Researcher: A lone tryptophan lies among the arginines, leucines and acidic residues of this mostly helical site. The target is a methyltransferase type 11 domain-containing protein from Streptomyces, and the binder is a nanobody, numbered sequentially along its chain.

Target: MSDDWTRDPAAAEPAEGPAWSGSDGAQAFAAVEAATDWLLGYPFVFRALSRRGIGAGSVLVDYGCGPGKVADRAARLLGARVIGVDTSPEMLALARAPGTAVAEFHLVEGGRTGGLADGCADAAMCSHVLASLPDEEAVLSVFTEVRRLLRPGGPFVLLSTDPDCGGTEYASLRIGGPGTVHAPGQGLTVRLRRTDGTWQEVRNHAWPVGRIPGLLERAGFRDVVQERPTVEQALDTADPELVRSRPWTGERERPPLVVTTALAA

Starting binder: EVQLQASGGGLVQAGGSLRLSCAASRSIASLFAVGWYRQAPGKQRELVASIYSTGRLNYPDSVKGRFAISRDNAENTVYLQMNSLKPEDTAVYYCNTQNFSGKDFWGQGTQVTVSS

The predicted pose of the binder on its target:
């Protein structure tokens, strides 16, 4: 199935190598607008954490924090002590911007965050990292490291894009083509809207929504719950100016984001 | 869009009590935080009380033990019980809500005046 049904001739070519790798990849990621994520994603991640008691006095790990925008927002909103971790030294360099509310940043090497002890975190969040993982072993390595960092009973909140929402035109996101059903780990081209209105192509890997709970359970999580936030829910949970800024036709018709919450066993 | 209507202000003698109410036009059960702020003439707006979605309460030392915030989710109303009022509590009191995007919403203020 072709993934170029709505190709924007101004779209930048995909970054070379793994998605978002190197200095150029880190800078390209930092320019992503992520409007759909701020409508249907991140506020619901924060809500899931807050409903499970995470706030002032809590330690929260943001696994795959990238340039730190989401971690910074979580720290400011929830009042938690946020620790950002990422495999990219270049992303962490961007994340260490002056004035950040994030308490610490650590590099993940060989699947481990060596500066962080077992059970150091009350909670963890992980946004869009699945899309960069090519196979089940890579996913389990991430989930197992998150489990290691969490105290027993600590919530883990995962934000992912449903790879089977292809063909729908979203404000900041294009996913493959219509009618595509994906094998786990299958390559998938995604287009992300930049803040300047142009589009960045990224090679991702598909992780079907229904496969996520089993992988979490194998990694030592329990009580897996999934929700698919809607624009109607965003009226109360997201920024109302953002909700009013666009018609969100695709997002109303076929909400593309899934929030998966589990507890460390 | 949430709209907030604060009421219950007035003139009261030192040592007295007042109860402020803030009616919200939309559900407050889904909000991250609700709270009260005040602004005295010539001063900056300051936090007086907040209640978070976790149930945690926060008060600055200046009002701790004298003020109590509460909410009634069924009525979409936030309350501030103010006891042992002092002349330095004189201010315009504002209710505030914050959702999970971090967006703040402010009500119109209600004047509280504490006479000596």

Modeller: All structures here are computed, and effects on binding are inferred from them rather than measured. Each design is compared with the incumbent, the best so far.

Researcher: Does S to H at position 30, in CDR1, reduce binding?

Modeller: No, predicted binding holds. Serine grazes the target's D236 and histidine grazes its R51, trading one marginal contact for another. The incumbent stays.

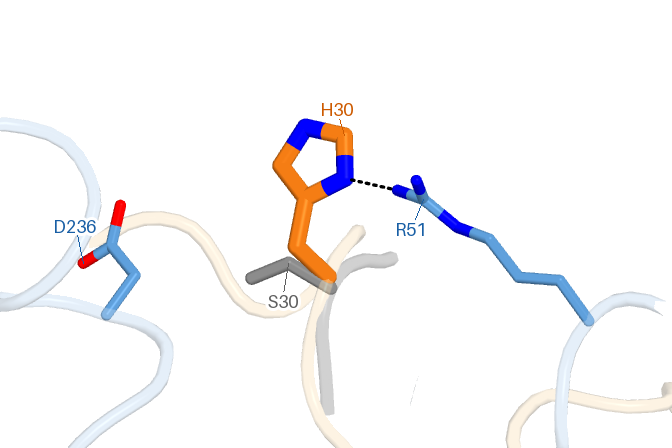
S to H at position 30 near target R51 and D236, with the old side chain gray, the new one orange and the target blue. Dashes in these pictures mark polar contacts in a single prediction; the text follows the consensus of the predictions, so the two can differ.

Researcher: Is binding gained or reduced with T to G at position 54, in CDR2?

Modeller: Gained, in the prediction, making this the incumbent. Threonine rests against the target's G53, whereas glycine only brushes its S50. Losing the side chain may let the loop settle more comfortably.

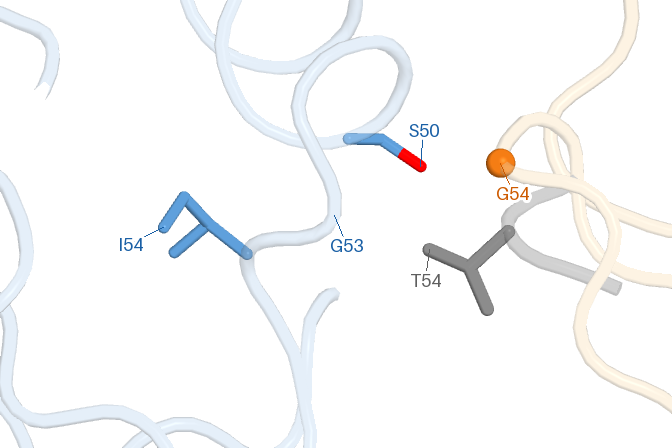
T to G at position 54, beside target S50, G53 and I54.

Researcher: Explain what S to D at position 27, in CDR1, does.

Modeller: It leaves expected binding unchanged and is dropped. Serine hardly reaches the target's D236, and aspartate makes no lasting contact, so little seems at stake.

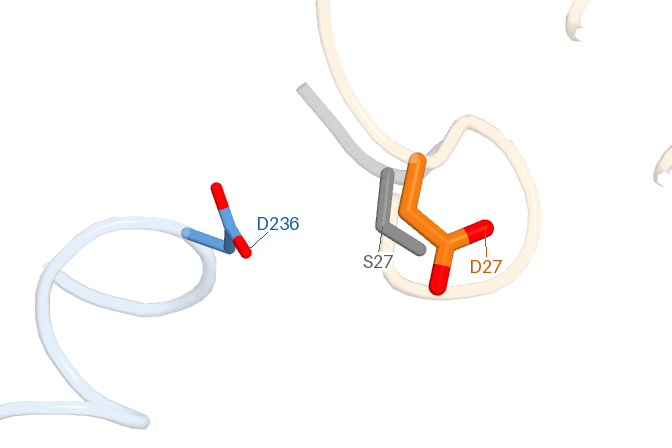
S to D at position 27, with target D236.

Researcher: Does N to Q at position 99, in CDR3, reduce binding?

Modeller: Yes, predicted binding falls sharply, with no reliable pose. Asparagine lies against the target's T237 and hydrogen-bonds to its A238 backbone. Glutamine's extra carbon probably puts the amide out of register. We keep asparagine.

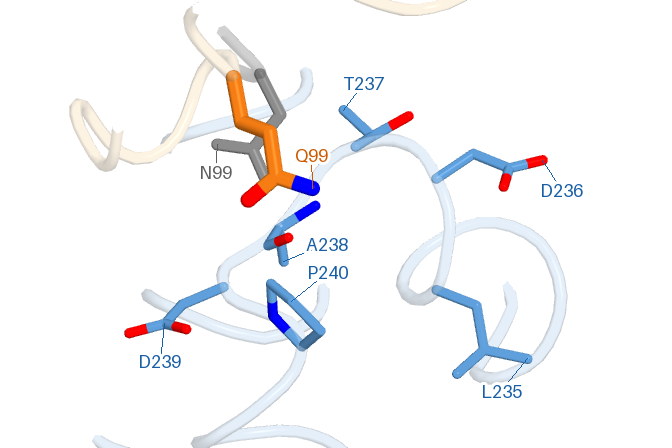
N to Q at position 99, alongside target L235 through P240.

Researcher: Is binding gained or reduced with L to M at position 31, in CDR1?

Modeller: The prediction is a gain, and methionine joins the incumbent. Both residues merely skim the target's D236, so contacts don't explain it.

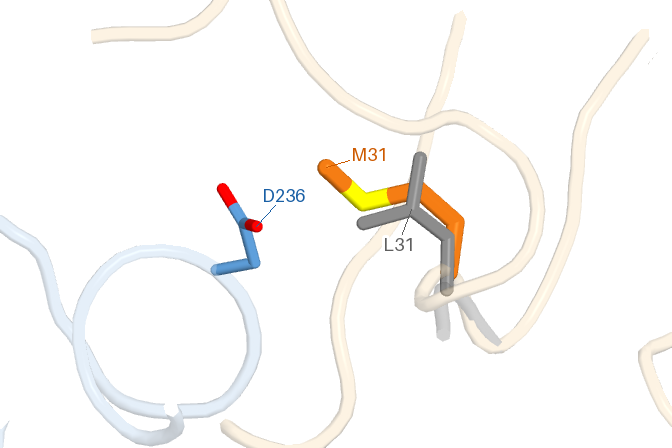
L to M at position 31, with target D236.

Researcher: What does S to I at position 27 do?

Modeller: It leaves modelled binding unchanged, so serine stays. The faint contact with the target's D236 disappears, as does the binder's E1 packing against target P240. Like aspartate, isoleucine finds no partner.

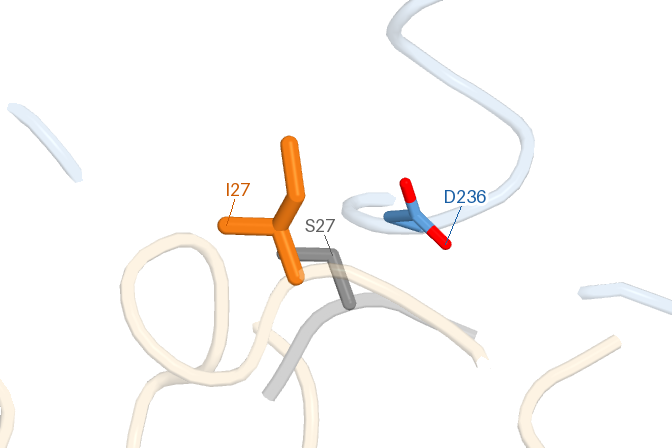
S to I at position 27, with target D236.

Researcher: Does S to T at position 30 reduce binding?

Modeller: No, it is predicted to hold. Threonine brushes the target's R51 as well as D236, and the binder's R26 now packs against D236, but the incumbent stands.

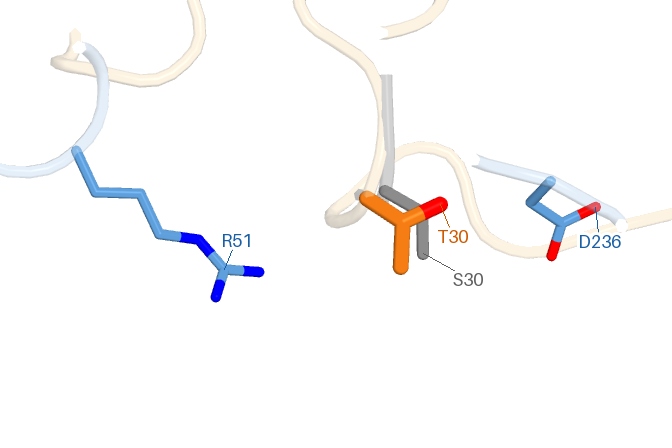
S to T at position 30, near target R51 and D236.

Researcher: Is binding gained or reduced with S to P at position 101, in CDR3?

Modeller: Greatly reduced in the model, which cannot place the binder confidently. Serine packs against the target's A238 and D239 and hydrogen-bonds to the backbone at T237 and D239. Proline lacks a backbone NH and restricts the chain, probably distorting this loop. It is discarded.

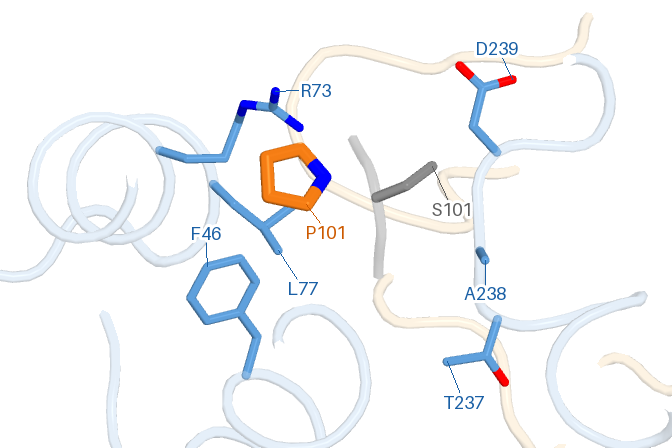
S to P at position 101, overlaid on the earlier pose near target R73 and T237 through D239.

Researcher: Explain what S to D at position 101 does.

Modeller: Predicted binding stays level, so serine remains. Aspartate keeps the backbone bond to the target's T237 and adds a salt bridge and backbone hydrogen bond to its R73. However, it sits near the like-charged target D239, and the binder's K103 leaves target P240. These effects may cancel.

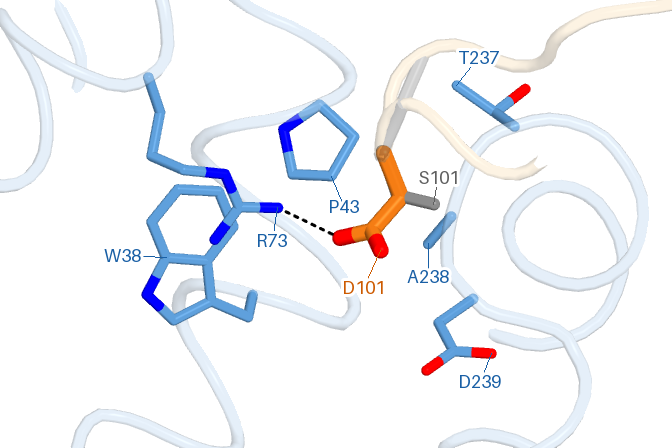
S to D at position 101, with target W38, R73 and T237 through D239.

Researcher: Do R to S at position 56, in CDR2, and S to N at position 101 together reduce binding?

Modeller: No, computed binding holds, and neither is kept. Position 56 loses a slight contact with the target's A56. Asparagine still packs against target A238 and D239 but lacks serine's hydrogen bonds, suggesting those are dispensable.

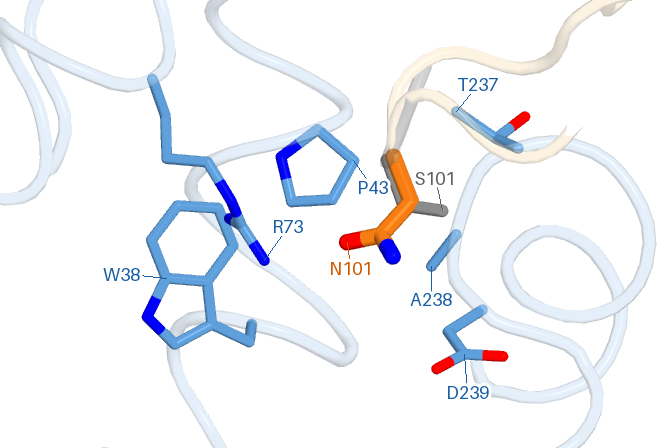
S to N at position 101, with target W38, R73 and T237 through D239.

Researcher: Is binding gained or reduced with F to L at position 100, in CDR3?

Modeller: Heavily reduced, by prediction, and no dependable pose emerges. Phenylalanine nestles among the target's P43, F46, R47, S50 and T237, pairing backbones with T237. Leucine is hydrophobic too, but probably cannot fill the space as the flat ring does. Phenylalanine stays.

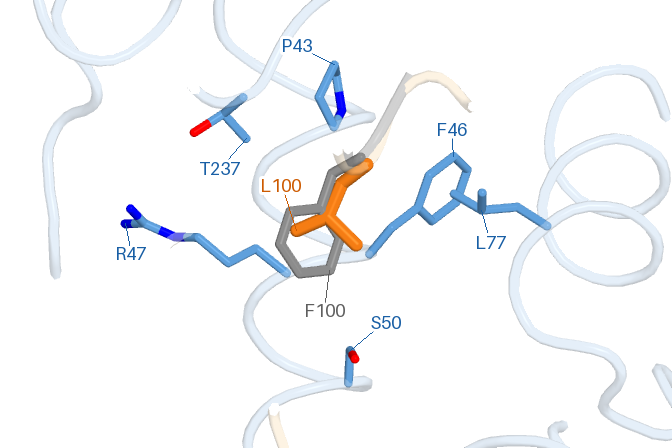
F to L at position 100, among target P43, F46, R47, S50, L77 and T237.

Researcher: Explain what R to K at position 26 and F to Y at position 32, both in CDR1, do.

Modeller: They impair predicted binding and are dropped. Lysine preserves the salt bridge to the target's D236. Tyrosine keeps the packing against target S50, L77 and L78, adding a hydrogen bond to the L77 backbone. The contacts don't explain the loss, and neither swap can be singled out.

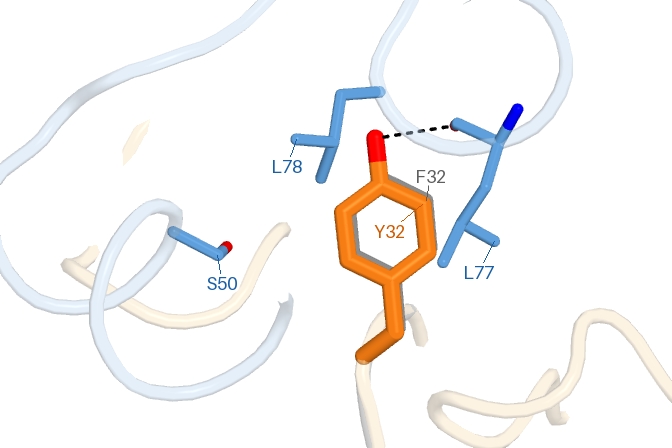
F to Y at position 32, beside target S50, L77 and L78.

Researcher: Does M to F at position 31 reduce binding?

Modeller: No, expected binding holds, and methionine remains. Both only graze the target's D236. The binder's R26 gains packing against D236 and its A29 a backbone hydrogen bond to target R51, without evident benefit.

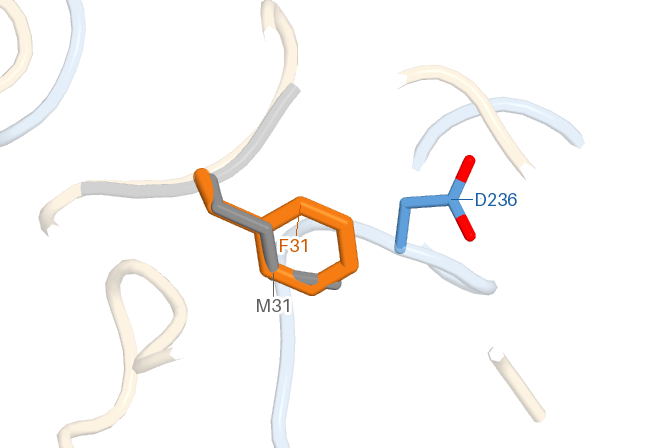
M to F at position 31, with target D236.

Researcher: Is binding gained or reduced with S to N at position 30 plus N to D at position 58, in CDR2?

Modeller: Gained, in the model, and both enter the incumbent. Serine scarcely met the target's D236, while asparagine hydrogen-bonds to its R47 and R51. An amide oxygen suits arginine donors, which could explain the gain. Position 58 has no stable contact before or after, but its contribution isn't separated.

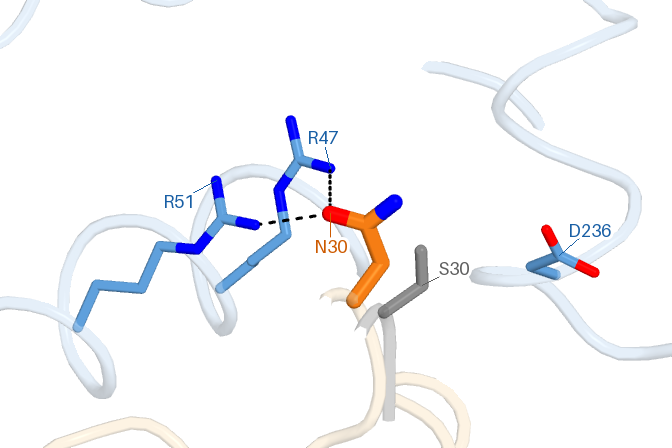
S to N at position 30, with target R47, R51 and D236.

Researcher: What does F to H at position 32 do?

Modeller: It leaves predicted binding unchanged, so the incumbent stands. Histidine still rests on the target's L77 and L78, and hydrogen-bonds to its S50 and the L77 backbone. Those bonds may compensate for a smaller, less hydrophobic ring.

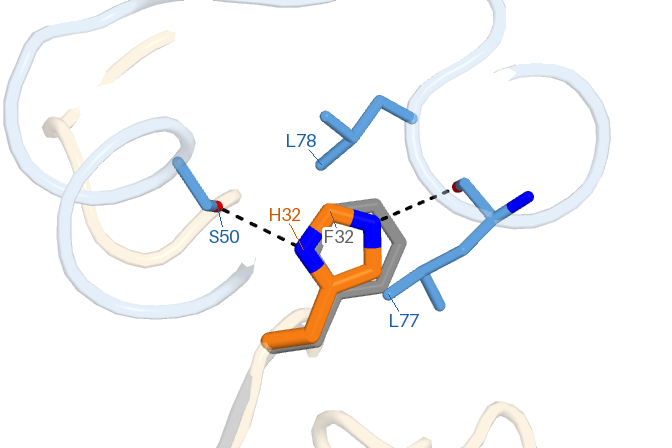
F to H at position 32, beside target S50, L77 and L78.

Researcher: Does combining F to H at position 32, A to I at position 33, S to D at position 101 and D to N at position 104 reduce binding?

Modeller: No, it increases predicted binding, and all four enter the incumbent. Histidine keeps the packing against the target's leucines, and aspartate bridges to its R73, though still near its D239. The binder's G54 pairs backbones with target S50, and its F100 reaches target L77. Positions 33 and 104 make no persistent contact. The histidine and aspartate were each neutral alone, so no single swap earns the credit.

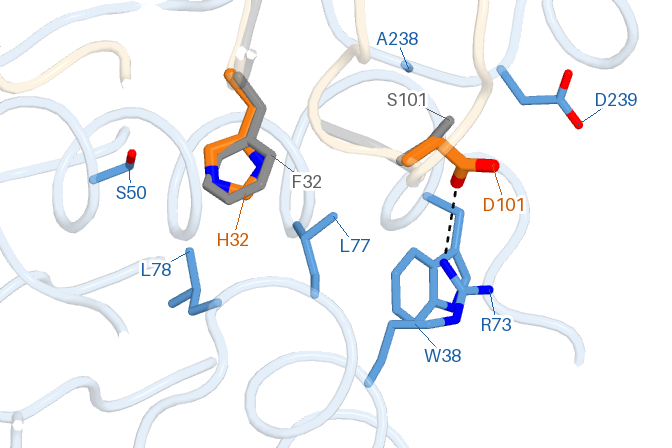
S to D at position 101 and F to H at position 32, with target R73, L77, L78 and D239.

Researcher: Is binding gained or reduced with R to K at position 26, S to I at position 27, H to K at position 32 and F to Y at position 100?

Modeller: Steeply reduced, as predicted, with no trustworthy pose, so none is kept. In the incumbent, R26 bridges to the target's D236, S27 grazes it, and H32 covers target L77 and L78. Lysine removes that ring, and tyrosine's hydroxyl may crowd the space around F100, but the cause isn't isolated.

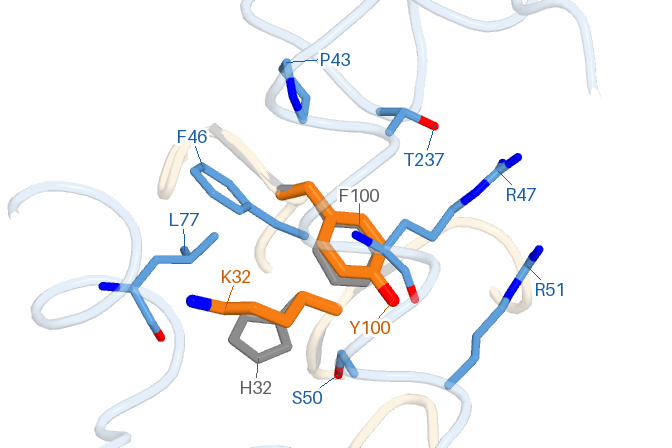
F to Y at position 100 and H to K at position 32, overlaid on the earlier pose near target F46, R47, S50 and L77.

Researcher: Which design is best overall?

Modeller: The incumbent, with N30, M31, H32, I33, G54, D58, D101 and N104. It has a confidently modelled interface and is predicted to bind far better than the start.

Its sequence: EVQLQASGGGLVQAGGSLRLSCAASRSIANMHIVGWYRQAPGKQRELVASIYSGGRLDYPDSVKGRFAISRDNAENTVYLQMNSLKPEDTAVYYCNTQNFDGKNFWGQGTQVTVSS

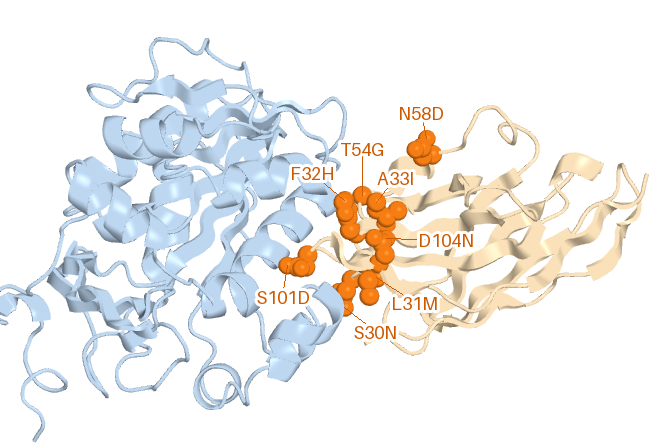
The whole final complex, target pale blue and binder pale orange, with changed side chains as orange spheres.

Researcher: What does this target want from a binder?

Modeller: The predictions favor a CDR3 anchor: phenylalanine at 100 against the target's P43, F46 and R47, asparagine at 99 bonding to its A238 backbone, and serine, aspartate or asparagine at 101. In CDR1 they favor arginine at 26 facing target D236, asparagine at 30 meeting target R47 and R51, methionine or phenylalanine at 31, and phenylalanine or histidine at 32 over target L77 and L78. Glycine suits 54, while 27 is tolerant. They disfavor glutamine at 99, leucine at 100 and proline at 101, and suggest caution with lysine at 26, tyrosine or lysine at 32 and tyrosine at 100, which appear only in losing combinations.